Substitutions in a minibinder against a Nitrospiria cytochrome c domain

The target is a cytochrome c domain-containing protein from Nitrospiria.

Target sequence: MLFLTLILTTSLMIACTTSEQPAAPSTQSKQDIQSSEAGKNLFKQHCAACHPDGGNVIKPEKTLHKEALAAHSIKTPEDIIGKMRNPGPGMSMFDTTTIPDNQAQEIAEYILKTF

Starting binder sequence: MEELKRLFEKALKKVSDPEIREILRRIYELLKRAMKEAKENDPVMAFVISIIIKNLRVILEYVPDMEPERAKKVLRNFLKWAEEQLAAASQ

This is the structural model for those sequences.
Amino acid sequence: MLFLTLILTTSLMIACTTSEQPAAPSTQSKQDIQSSEAGKNLFKQHCAACHPDGGNVIKPEKTLHKEALAAHSIKTPEDIIGKMRNPGPGMSMFDTTTIPDNQAQEIAEYILKTF
Amino acid sequence: MEELKRLFEKALKKVSDPEIREILRRIYELLKRAMKEAKENDPVMAFVISIIIKNLRVILEYVPDMEPERAKKVLRNFLKWAEEQLAAASQ
Repeated sequence: MLFLTLILTTSLMIACTTSEQPAAPSTQSKQDIQSSEAGKNLFKQHCAACHPDGGNVIKPEKTLHKEALAAHSIKTPEDIIGKMRNPGPGMSMFDTTTIPDNQAQEIAEYILKTF
Repeated sequence: MEELKRLFEKALKKVSDPEIREILRRIYELLKRAMKEAKENDPVMAFVISIIIKNLRVILEYVPDMEPERAKKVLRNFLKWAEEQLAAASQ
């Protein structure tokens, strides 16, 4: 009596959704939130003594609001960084040792977004 | 410390209002304590103190030319801001 054993090879469908790195960072919104907080914290650390709430305690008309910035030809992050590196009277100079370029960018973007 | 003392002595020569002088004394004592408490191996605190002093130099340059009530407001706000920076650096 022969037993015919059909060995069914089970193809294991490894539907590995196997990027075990769902470290796909979240969305743009998480990165925007993180950048916004870093710029805010850097602004509080370096700028807020003289620019509380985007004002100016030294020269009250030279605020960080967009209209005041535009009146002084300051419209872009690069324009703000330029003022940080080569300010006029009444503002400290911030070199790249004190505020590295990547941090200066975060501050400048925070200013333009916030005020 | 010697540079901090000279900075405040220079500023105090230029202002006579007793409330302004008292606020300046409070800022000086705050920074003096912070510098004493900052150990050699506390680079975060040392950096924070350096930033506070950097901002202070500008403010002290202009305070003597401000109206007294404006100068008091500016210096009170600076003192509050400096206290917040030092507290954050201590955590």

All structures and binding outcomes described here are computed predictions, and none is a laboratory measurement.

1. The binder substitution V58Q is disfavored by the calculation, so the starting design remains the parent. In helix 3, V58 rests against target I58, G90 and S92. Glutamine hydrogen-bonds to target S92 and the G90 backbone and reaches M91, but leaves I58, whose backbone also loses a hydrogen bond from binder R70. The new polar contacts apparently do not make up for valine's compact, nonpolar fit.

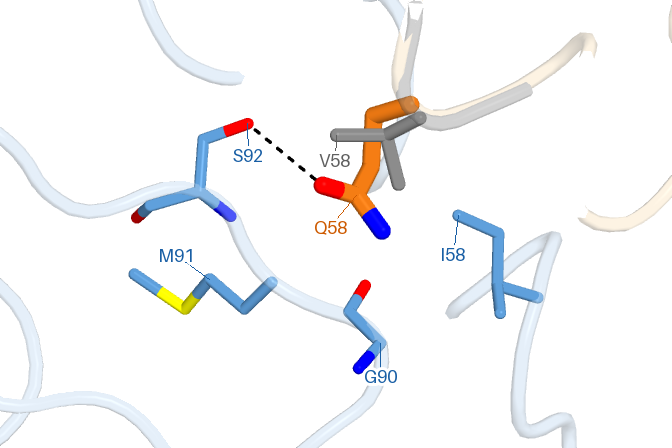
V58Q beside target I58, G90, M91 and S92, with the old side chain gray, the new one orange and target residues blue. Throughout, dashed lines are the polar contacts of just the one model drawn; some don't hold up in repeat predictions, and the text doesn't count them.

2. Together, E22R, S50K and A88E are favored, and this mutant becomes the parent. In helix 4, E88 forms a salt bridge with target K44, where alanine has no lasting contact. K50 in helix 3 only grazes target T98, and position 22 in helix 2 stays out of the interface. The charge pair is the likeliest source of the gain, although it is not tested alone.

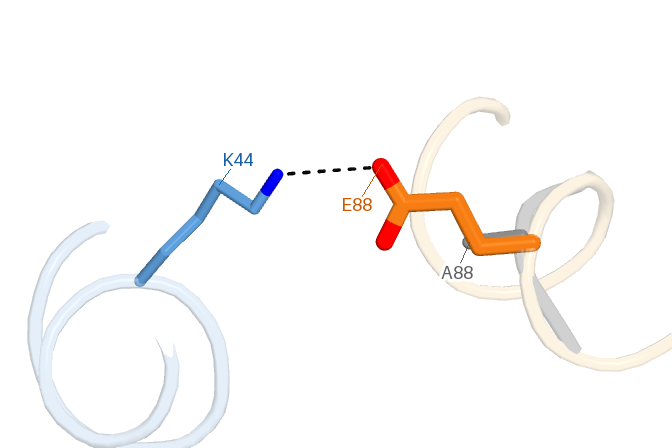
A88E with target K44.

3. The calculation strongly disfavors V74A, F78Y and W81R, all in helix 4. A74 still meets target V57, but Y78 keeps little of phenylalanine's contact with target A49. R81 lies against target A48, giving up tryptophan's packing on A49 and its hydrogen bond to the K44 backbone. Binder R70 also loses its bond to the target V57 backbone. New contacts from binder M66 and N77 do not compensate, which suggests that nonpolar cover over target A49 matters.

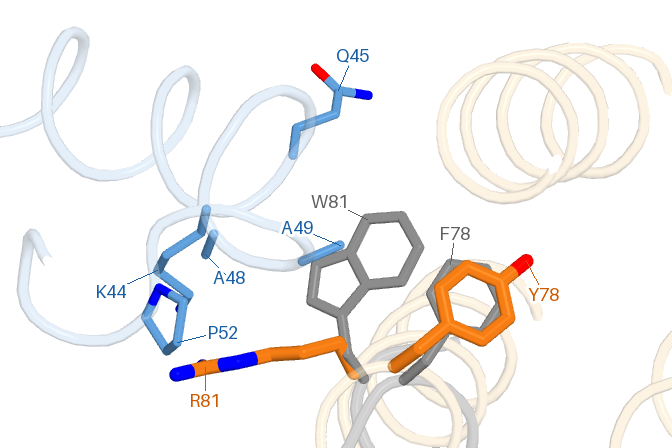
W81R and F78Y with target K44, Q45, A48, A49 and P52.

4. A mutant carrying K54V, Y62S and V74D is strongly disfavored. It cannot be placed reliably on the target, so only the parent's contacts offer clues. There, K54 lies on target S92 and F94, Y62 covers target I58 and G90, and V74 meets target V57. Removing the aromatic ring or setting a charge against the target's valine could each be costly.

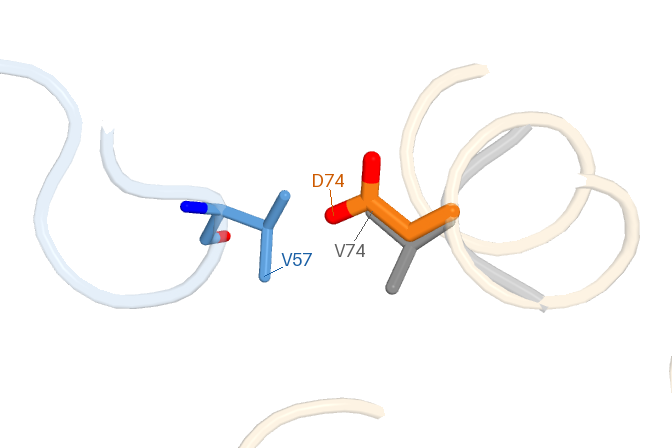
V74D near target V57, with the mutant laid onto the parent's pose.

5. E29D is neither favored nor disfavored, and the parent is kept. Neither side chain at this helix 2 position makes a lasting contact with the target, so shortening it while keeping its charge would be expected to matter little.

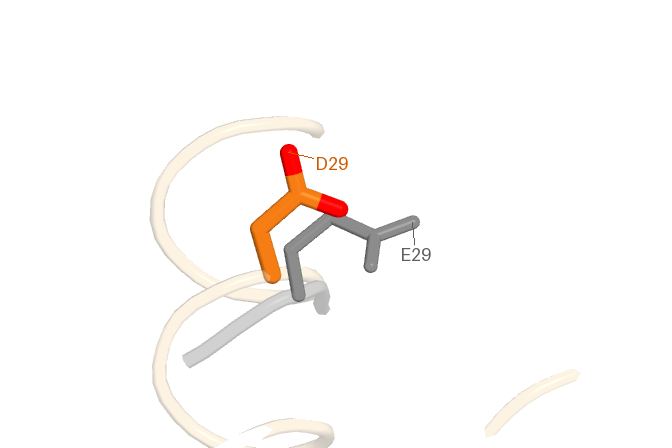
E29D, with no target residue close enough to be drawn.

6. Combining K54Y, V74M and F78L is strongly disfavored. Y54 has a backbone hydrogen bond to target S92, but lacks lysine's packing against S92 and F94 and its bond to the M93 backbone. L78 only brushes target A49, while M74 still reaches target V57. Binder V58 also parts from target I58. Packing thins along both helices, a plausible cause that cannot be assigned to one substitution.

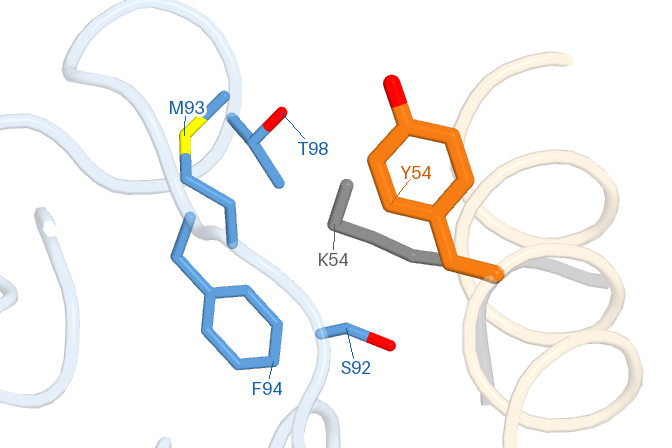
K54Y with target S92, M93, F94 and T98.

7. In helix 3, I51T, K54L and N55H are strongly disfavored as a set. Isoleucine's contact with target H46 dwindles to threonine's faint touch on Q45 and H46. L54 still rests on target S92 and F94, though without the bond to the M93 backbone. H55 keeps target A49 and adds F94 and a hydrogen bond to the H46 backbone. Weaker nonpolar contact with target H46 may contribute, but the contacts do not fully explain so large a drop.

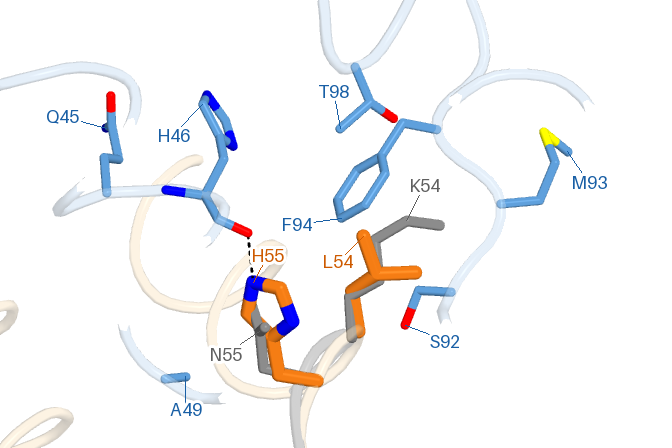
N55H and K54L with target residues including H46, A49, S92, M93 and F94.

8. E88D leaves the prediction essentially unchanged and is not carried forward. Aspartate makes the same salt bridge with target K44 as glutamate. The flexible lysine can probably accommodate either length of acidic side chain.

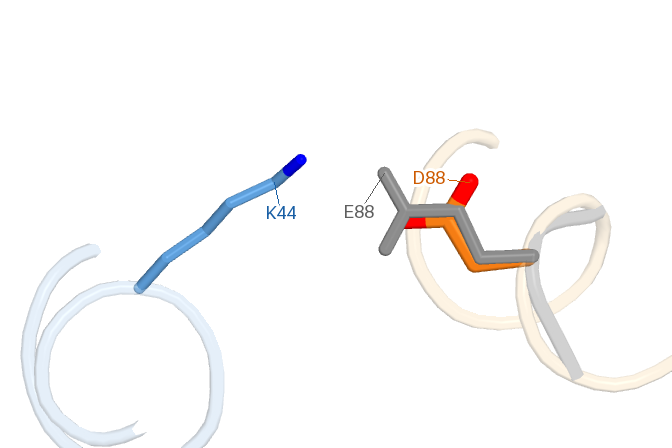
E88D with target K44.

9. The mutant with I59P, N77Y and E88Y is disfavored. In helix 4, Y77 turns a marginal contact with target P52 into packing on A49 and P52 and a hydrogen bond to the A48 backbone. However, Y88 loses the salt bridge, and position 59 shifts from target C50 to I58. Binder K54 also loses its packing on target S92 and F94 and its bond to M93, perhaps because proline distorts helix 3. These losses may mask a benefit at position 77.

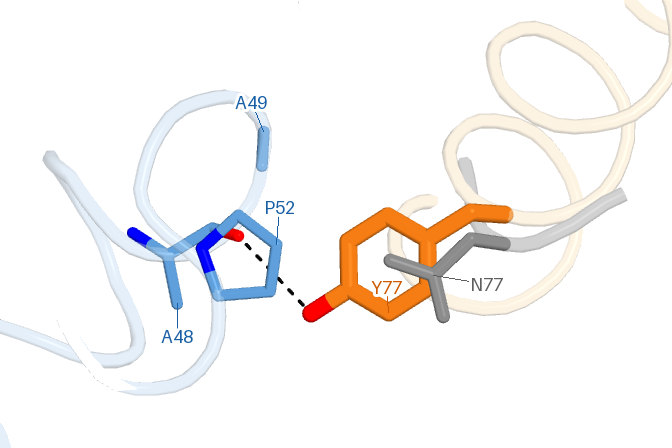
N77Y with target A48, A49 and P52.

10. F47L, Y62L and R70M together are strongly disfavored by the calculation. No dependable bound arrangement emerges. In the parent, F47 lies on target H46, while Y62 and R70 hydrogen-bond to the target backbone at G90 and V57, respectively. Leucine and methionine side chains cannot supply those bonds, which may leave the target's loops without an anchor on the binder.

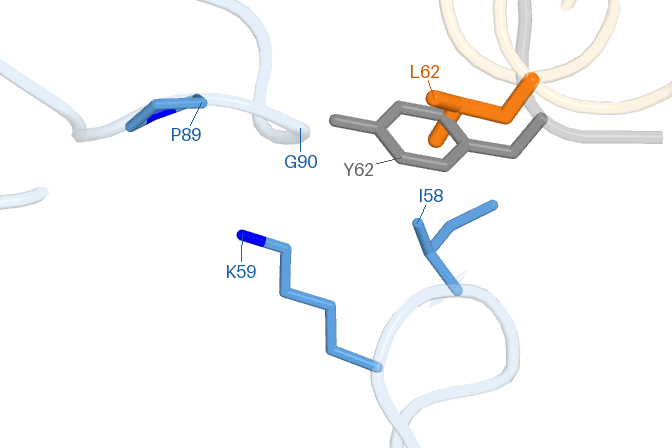
Y62L with target I58, K59, P89 and G90.

11. With K50E, I51M and Y62F, the design is strongly disfavored. F62 still covers target I58 and G90 but, lacking the hydroxyl, loses the hydrogen bond to the G90 backbone. M51 sits against target Q45 instead of H46, and E50 loses lysine's light touch on target T98. Both the tyrosine hydroxyl and isoleucine's fit may matter, but this mutant cannot separate them.

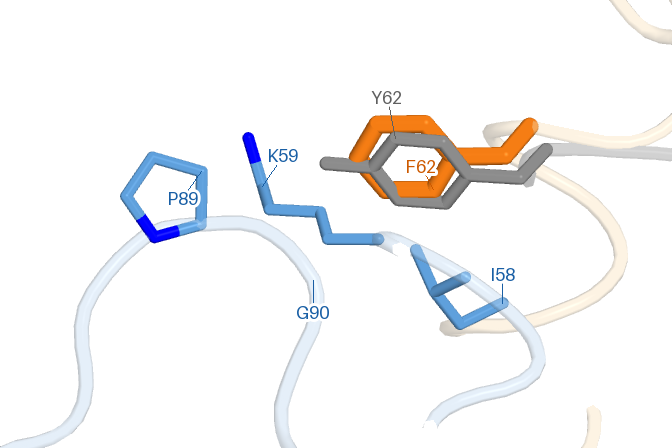
Y62F with target I58, K59, P89 and G90.

12. The calculation favors N77H, which joins the parent. Where asparagine scarcely reaches target P52, histidine lies against A49 and P52 and hydrogen-bonds to the backbone of A48 and A49. As the only substitution, it accounts for the gain. A polar ring seems well suited to this patch, offering a flat face to small nonpolar side chains and nitrogens to the exposed backbone. The similar contacts of Y77 in mutant 9 fit that reading.

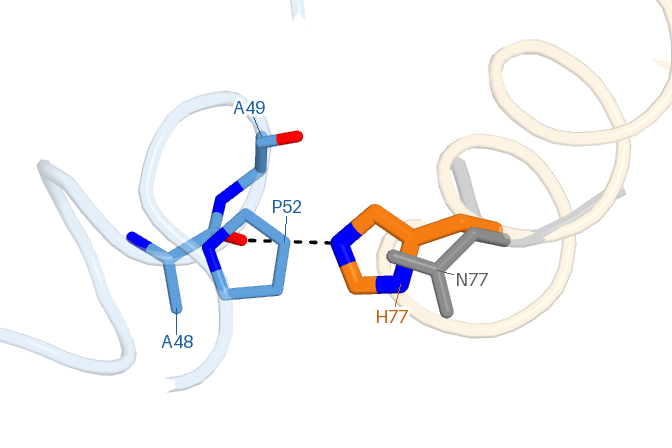
N77H with target A48, A49 and P52.

13. D42N, F47H and K54I are favored together, and all are carried forward. Loop position 42 stays clear of the target. H47 replaces phenylalanine's packing on target H46 with a hydrogen bond and also meets T98. I54 keeps the backbone bond to target S92 and the contact with F94, but drops the S92 packing and the M93 bond, so these appear dispensable. Binder K50 now packs and hydrogen-bonds with target T98, and binder N55 bonds to the target H46 backbone. This richer polar network may explain the gain, though no substitution is isolated.

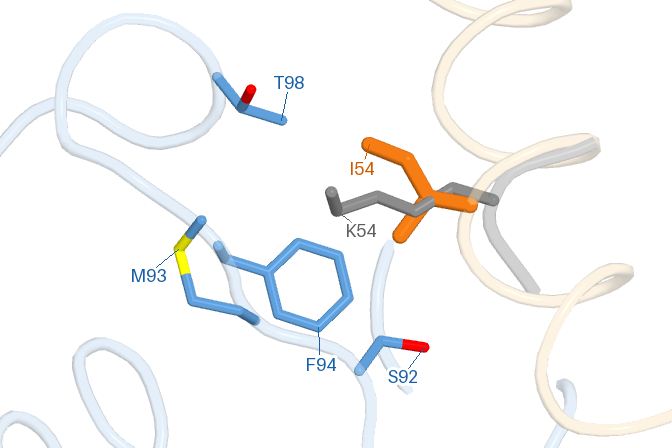
K54I with target S92, M93, F94 and T98.

14. The combination of K50T, V58S and W81T is disfavored. T50 no longer reaches target T98. S58 hydrogen-bonds to target S92 but gives up valine's packing, echoing the polar replacement in mutant 1. T81 keeps target A49 while losing A48 and the bond to the K44 backbone. Binder I51 and N55 find new contacts, yet the smaller side chains probably leave too much of the site uncovered.

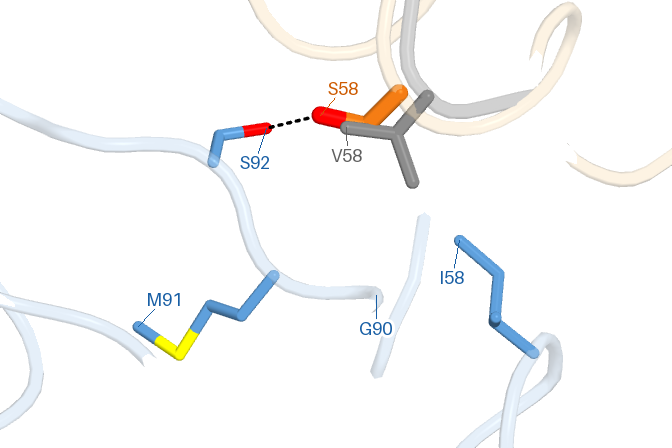
V58S with target I58, G90, M91 and S92.

15. The calculation disfavors K50L, V74F and E88L. The leucines forfeit the hydrogen bond to target T98 and the salt bridge with target K44. F74 still meets target V57, but binder V58 and R70 lose contacts with target I58, and binder N55 leaves target A49. The bulkier ring may shift the binder, although the lost polar contacts could also explain the result.

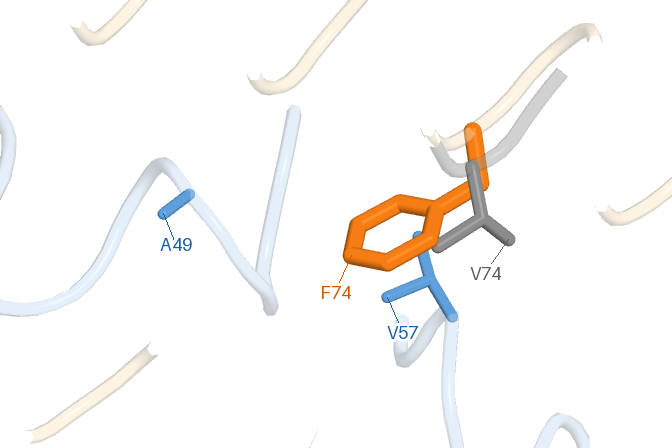
V74F with target A49 and V57.

16. V58A, M66I and R70M in combination are strongly disfavored. A58 only skims target I58, G90 and S92, and loop residue I66 loses methionine's contact with target I58. M70, in helix 4, retains neither arginine's hydrogen bonds to the target V57 and I58 backbone nor its packing against P60. All these substitutions withdraw from the same target loop, which likely explains the size of the loss.

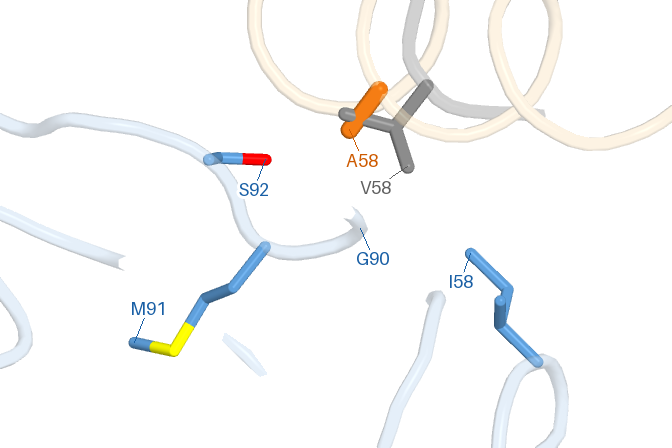
V58A with target I58, G90, M91 and S92.

The best design overall is mutant 13, which the calculation strongly favors over the start and models with a confident interface. It carries E22R, D42N, F47H, S50K, K54I, N77H and A88E.

Final binder sequence: MEELKRLFEKALKKVSDPEIRRILRRIYELLKRAMKEAKENNPVMAHVIKIIIINLRVILEYVPDMEPERAKKVLRHFLKWAEEQLAEASQ

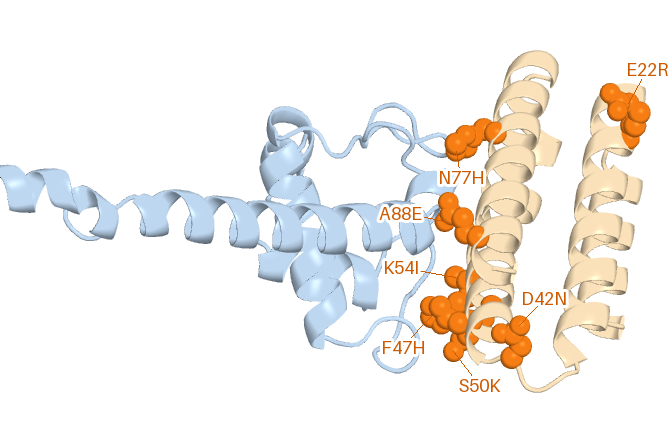
The final complex, with the target pale blue, the binder pale orange and side chains that differ from the start as orange spheres.

Against this target, the predictions favor close packing combined with hydrogen bonds to exposed backbone, supplied mainly by binder helices 3 and 4. At the target loops around I58 and G90, they favor a compact nonpolar valine at binder position 58, tyrosine with its hydroxyl at 62, methionine at 66, arginine at 70 and valine at 74. Of these, only position 58 is tested alone.

Around target A48, A49 and P52, the predictions favor rings: a hydrogen-bonding histidine at binder position 77, the clearest single gain, alongside F78 and W81. An acidic residue of either length at 88 pairs with target K44. Near target H46, F94 and T98, the favored binder combines polar H47, K50 and N55 with nonpolar I51 and a side chain at 54 that reaches target F94, as isoleucine and lysine do.

The predictions argue against polar or smaller residues at binder position 58. With less certainty, because these substitutions come in groups, they also argue against proline within helix 3, a charge at 74, loss of the hydrogen-bonding groups at 62 and 70, loss of the acid at 88, and thinner aromatic cover over target A49.